# A Two-Helix Minibinder on a PAP2 Family Phosphatase

We start with a 70-residue minibinder, two helices joined by a loop, lying against a largely helical face of a PAP2 family phosphatase from Actinomycetota. Every structure and binding effect here is computed, not measured.

Our target: MDRRLVAEFDNTVDDVLARWRGQRGPDRLFYGASAIGDHGLLWILLAAARGLRGRRHWRAAVRAAIGVGLESLIVNIGIKSLFRRRRPLLVDGFIHPLRLRTPRTSSFPSGHATSAFTAATLLSEGDPLGPLYFAAAAVVATSRIYVKIHHASDVIVGVGVGLVLGQIGRRLMPLESSSSQKG

Our starting binder: PRRERRRRERRLRRLRERSERVFRRLKRLLKRVVRFLARRLEDVDDPEEKRFFRIFIKVARFHLIVQQLV

The binder's first helix runs from the target's Asp27 and Tyr31, across Leu41 and Leu45, to Leu52. Its second helix returns past the target's Trp58, Val62 and Ala65 and ends near His39. Each trial edits the best binder so far, which we call the reference. Edited residues are always the binder's, and the partners they touch are the target's.

## Along the two helices

The first trial changes Phe36 to Ala, Leu37 to Phe and Phe56 to Arg. The first two touch Leu52, Leu37 also meets Trp58, and Phe56 nestles among Ile44, Ala47, Ala48, Trp58, Ala61, Val62 and Ala65. If we introduce these edits, we see far looser predicted binding. No reliable pose emerges. A charge in that nonpolar pocket is the likely culprit, though the other edits may contribute.

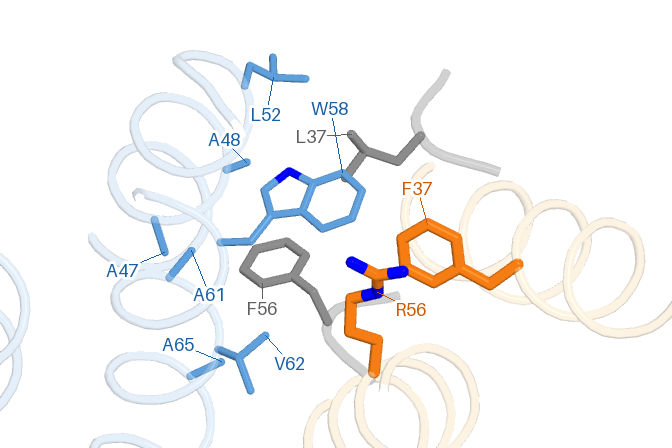
Phe56 to Arg and Leu37 to Phe near the target's Leu52, Trp58 and Val62, with old side chains gray, new ones orange and target residues blue. Each close-up shows one of several predicted models, with close polar atoms joined by dashes; only those that persist from model to model count as bonds in the text.

Next come Arg18 to Glu and Gln67 to Leu. Arg18 lies against the like-charged Arg28, and Gln67 against His39. The modelled grip neither tightens nor loosens. Glu18 forms a salt bridge with Arg28 and Leu67 adds Leu41, but these attractive-looking contacts bring no net gain, and we keep the reference.

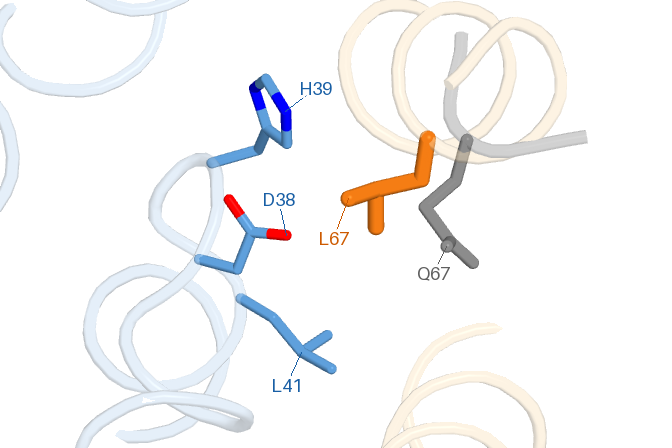
Gln67 to Leu beside the target's Asp38, His39 and Leu41.

Now we change Leu26 to Asp and Glu49 to Pro. Leu26 sits among Ile36, Leu41 and Leu45, while Glu49 leans on Arg55. Checked in silico, this looks like a large downgrade, with no dependable pose. Burying a carboxylate is costly and proline can disrupt a helix, so either edit could be responsible.

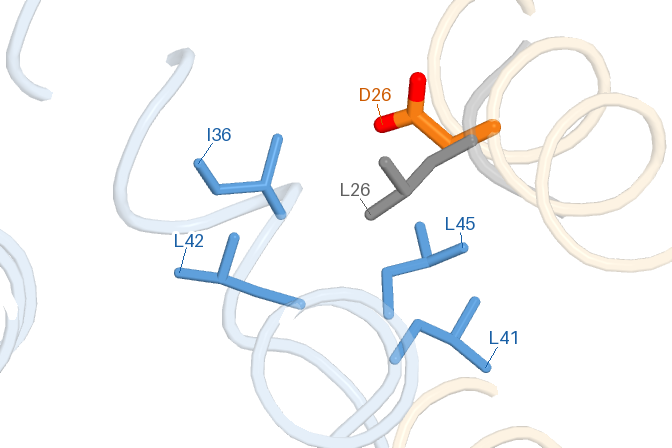
Leu26 to Asp, laid onto the earlier design's pose, among the target's Ile36, Leu41, Leu42 and Leu45.

We try Ser19 to Asn, Phe53 to Tyr and Gln67 to Met. Ser19 hydrogen bonds to Tyr31's backbone, Phe53 touches Trp58, and Gln67 touches His39. This variant is predicted to bind about as tightly as the reference. Asn19 keeps the hydrogen bond and nudges against Tyr31 and Ala35, Tyr53 stays on Trp58, and Met67 adds Leu41. Each seems able to do its predecessor's job.

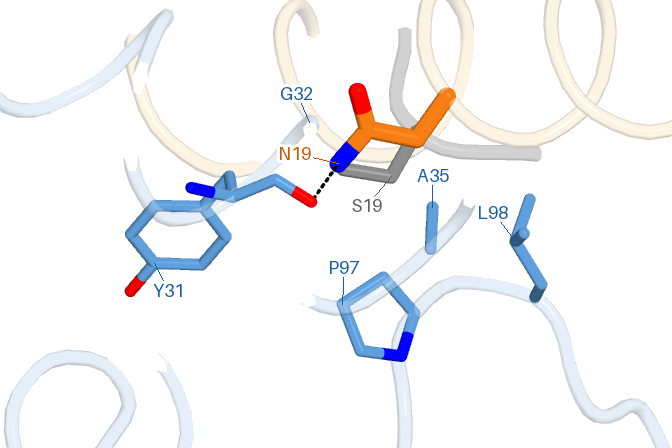
Ser19 to Asn near the target's Tyr31, Gly32 and Ala35.

The next edits are Arg11 to Gln and Asp46 to Glu, whose old side chains form salt bridges with Asp27 and Arg55 respectively. With both in, we see steady predicted binding. Gln11 hydrogen bonds to Gly22's backbone, Glu46 keeps its bridge, and the binder's Glu48 finds the target's Arg59. These peripheral polar contacts appear exchangeable.

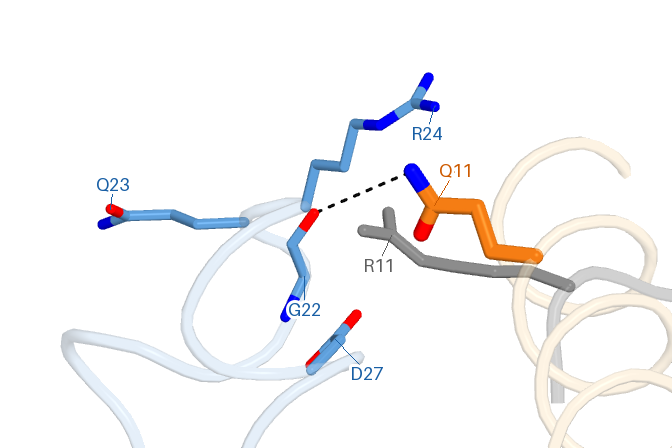
Arg11 to Gln near the target's Gly22 and Asp27.

## Around the target's Leu41 and Leu45

We change Lys27 to Glu, Leu30 to Ile and His63 to Met. Lys27 grazes Leu41, Leu30 covers Ile44 and Leu45, and His63 meets Ile44 and Val68. The computed grip loosens. Glu27 has no lasting partner, Ile30 shifts to Leu41, and Met63 touches Gly40 and Ile44. The binder's Val33 also leaves Leu45, so thinner coverage of that leucine may be part of the cost.

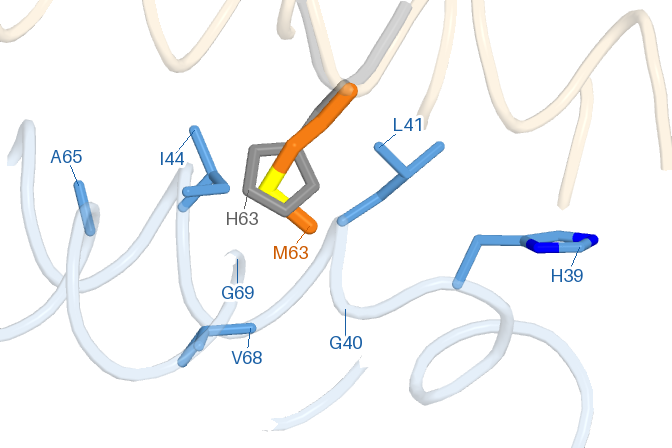
His63 to Met near the target's Gly40, Ile44 and Val68.

Next are Val22 to Ala and Leu26 to Ile. Val22 only brushes Ile36, while Leu26 contacts Ile36, Leu41 and Leu45. In the model this looks like an upgrade, and both edits enter the reference. Ile26 keeps those partners and adds Leu42, Ala22 still brushes Ile36, and the binder's Lys27 and Leu30 settle onto Leu41. A smaller side chain one turn from a reshaped one may seat the helix better, though we cannot divide the credit.

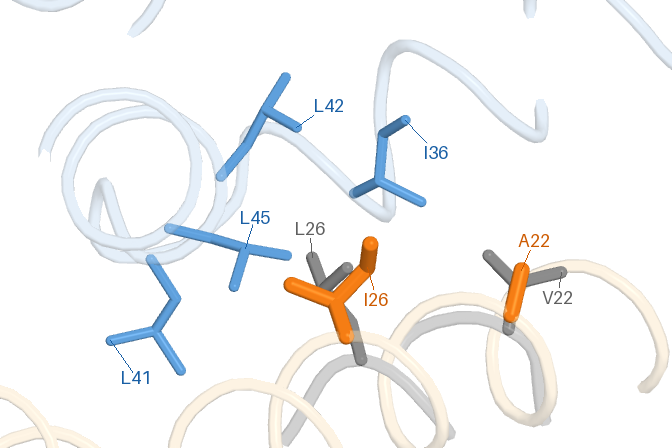
Leu26 to Ile and Val22 to Ala beside the target's Ile36, Leu41, Leu42 and Leu45.

On that design we try Arg16 to Met, Leu29 to Gln and Leu30 to Lys. Arg16 has no regular partner, both leucines touch Leu45, and Leu30 also reaches Leu41 and Ile44. The variant is expected to bind far less tightly, and the model cannot place it reliably. Polar groups probably suit this greasy patch poorly, since they must shed water with little in return.

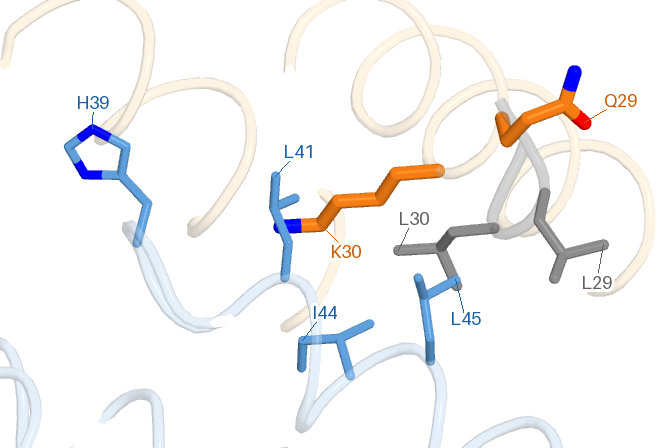
Leu30 to Lys and Leu29 to Gln near the target's Leu41, Ile44 and Leu45.

Now take Leu15 to Ile, Glu49 to Tyr and Leu64 to Val. Leu15 touches Asp27, Arg28 and Tyr31, Glu49 touches Arg55, and Leu64 touches Leu41. Introduce them, and predicted binding becomes much looser. We have no trustworthy pose to explain why, although beta-branched side chains like isoleucine and valine can fit helices less comfortably than leucine.

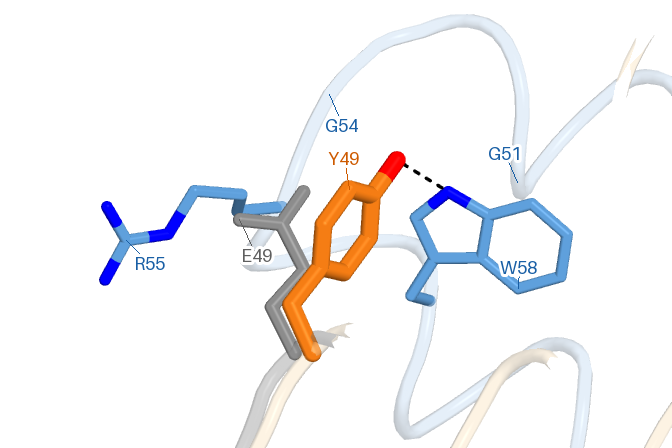
Glu49 to Tyr near the target's Arg55 and Trp58.

## The target's Trp58 and the flanking contacts

We change Leu37 to Ile and Gln67 to Arg. Here Leu37 rests on Trp58, and Gln67 on His39 and Leu41. The predicted grip loosens. Ile37 stays on Trp58, but Arg67 gives up that packing and approaches the target's Arg101. Since uncharged replacements at 67 were tolerated, repulsion is plausible, though Ile37 may share the cost.

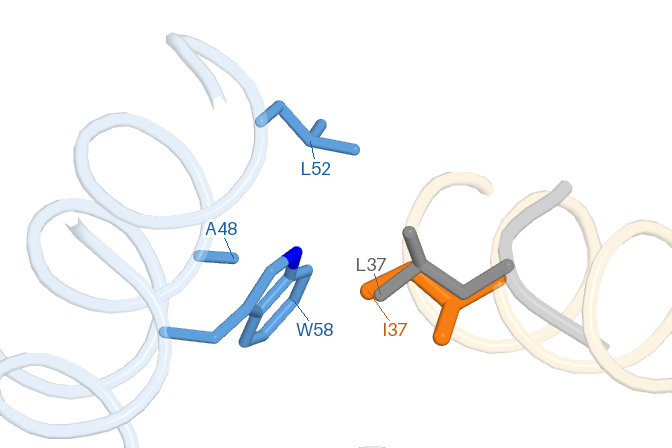
Leu37 to Ile near the target's Ala48, Leu52 and Trp58.

Then come Arg16 to Phe and Lys27 to Met. Arg16 is unengaged, and Lys27 lies on Leu41. Checked computationally, the pair looks like a downgrade. Phe16 finds Leu98 and Met27 stays on Leu41, but the binder's Ser19 loses its hydrogen bond and Ile26 loses Leu42. The first helix may be sitting slightly differently.

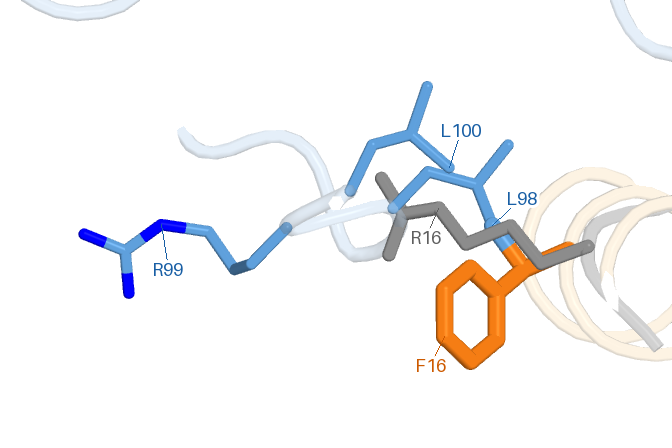
Arg16 to Phe near the target's Leu98, Arg99 and Leu100.

We try Glu20 to Gln, Phe53 to Gln and Leu64 to Pro. Glu20 has no consistent contact, Phe53 meets Trp58, and Leu64 meets Leu41. This variant is predicted to bind far more weakly, without a convincing pose. Proline may break the second helix, and glutamine offers Trp58 less nonpolar surface.

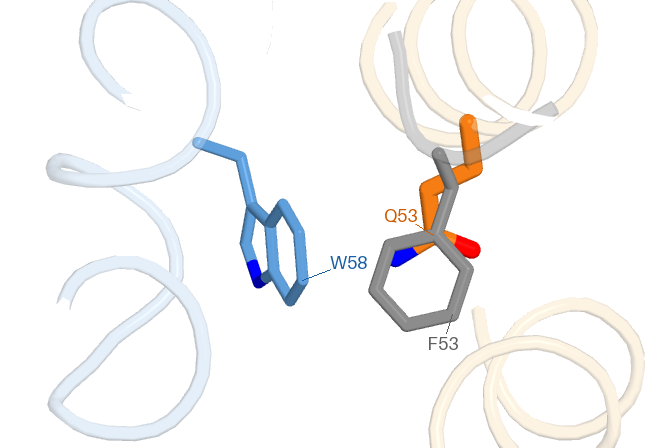
Phe53 to Gln, laid onto the earlier design's pose, beside the target's Trp58.

Next we change Arg18 to Lys, beside Arg28, and Phe56 to Met, in the pocket between Ala47 and Ala65. What we see is much looser predicted binding. Lys18 keeps the charge clash but loses the packing. Met56 still touches Ala47, Ala48, Val62 and Ala65, yet misses Trp58 and Ala61. A flexible chain probably fills this pocket less well than a ring, though the edits are not separated.

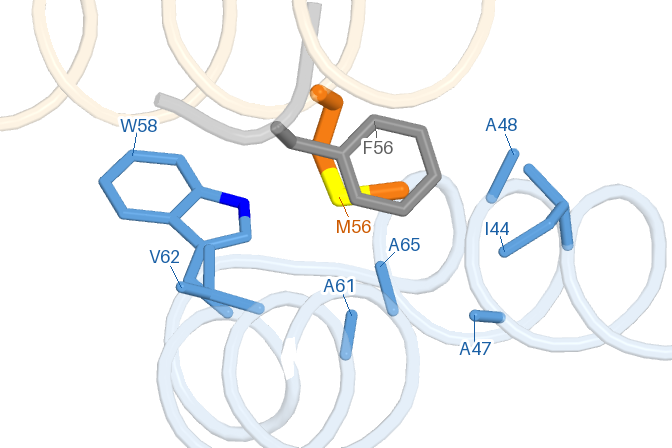
Phe56 to Met among the target's Ala47, Ala48, Trp58, Ala61, Val62 and Ala65.

Now we combine Arg18 to Tyr, Phe53 to Ile and His63 to Gln. Arg18 faces Arg28, Phe53 touches Trp58, and His63 touches Ile44 and Val68 while hydrogen bonding to Ala65's backbone. The modelled grip tightens, and we carry all three edits forward. Tyr18 lies along Arg28, Tyr31 and Gly32 and hydrogen bonds to Arg28's backbone. Ile53 keeps Trp58, while Gln63 keeps Ile44 and hydrogen bonds to His39's backbone. Glu18 also removed the charge clash without a gain, so the added packing may matter more, but no edit is isolated.

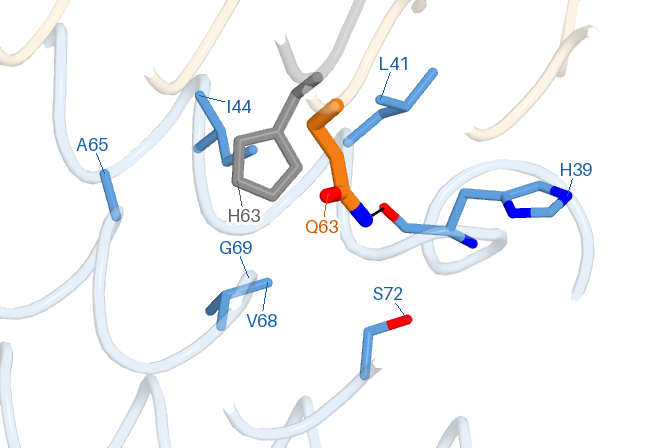
His63 to Gln near the target's His39, Ile44, Ala65 and Val68.

## The rim of the interface

We try Glu4 to Phe, Arg16 to Phe and Val70 to Asp. Of the old residues, only Val70 has a steady partner, His39. In silico, it looks like a wash. Neither ring finds a lasting contact and Asp70 only skims His39, suggesting these positions contribute little.

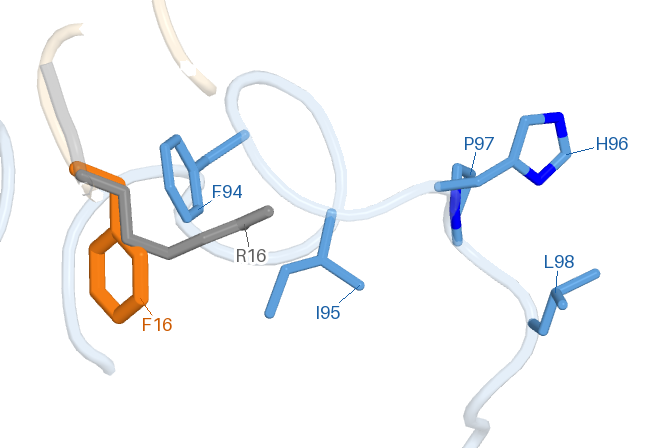
Arg16 to Phe near the target's His96, Pro97 and Leu98.

Next are Leu12 to His and Glu49 to Ile. Leu12 grazes Tyr31, and Glu49 touches Arg55 and Trp58. The variant may well bind as tightly as the reference, the model suggests. His12 has no steady partner and Ile49 keeps both contacts, so position 49 apparently needs no negative charge.

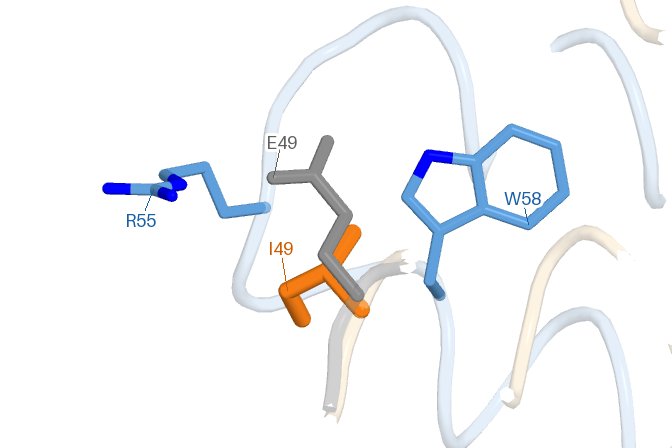
Glu49 to Ile beside the target's Arg55 and Trp58.

We change Arg7 to Tyr and Arg16 to Phe, neither arginine having a regular contact. Predicted binding holds steady. Tyr7 stays unengaged, and Phe16 reaches Leu98 without evident benefit. Having now appeared in two neutral variants, Phe16 casts suspicion on Met27 for the earlier decline, although the reference has since changed.

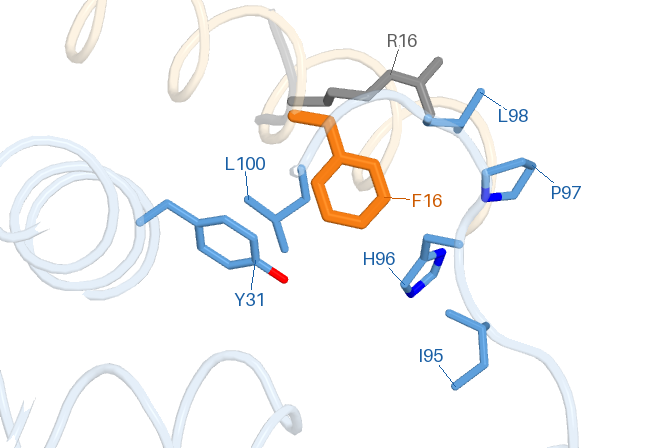
Arg16 to Phe near the target's Tyr31, Leu98 and Leu100.

## The whole interface

Our best design carries Arg18 to Tyr, Val22 to Ala, Leu26 to Ile, Phe53 to Ile and His63 to Gln. It has a confidently modelled interface and is predicted to bind better than the start.

Its sequence: PRRERRRRERRLRRLREYSERAFRRIKRLLKRVVRFLARRLEDVDDPEEKRFIRIFIKVARFQLIVQQLV

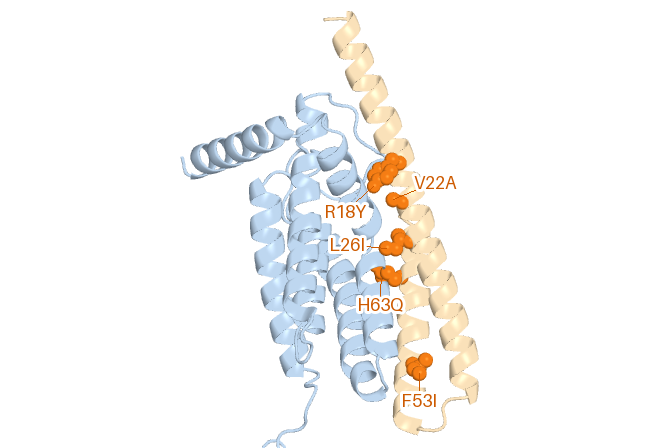
The final complex, with the target pale blue, the binder pale orange and side chains that differ from the start as orange spheres.

So what does this target want? The predictions favor a nonpolar core, with the caveat that every edit came in company. The binder's Phe56 fills the pocket beside the target's Trp58, and its Leu37, Phe52 and a hydrophobic residue at 53 surround that tryptophan. The binder's Phe23, Ile26, Leu29 and Leu30 cover the target's stretch from Ile36 to Leu45, with a small Ala22 alongside.

Toward the edges, the predictions favor uncharged side chains that pack and hydrogen bond to the target's backbone, like the binder's Tyr18 and Gln63. Extra salt bridges and outlying aromatic rings bring no computed gain. They argue against charges at binder positions 26, 30 and 56, arginine at 67, proline in the second helix, and giving up the ring at 56.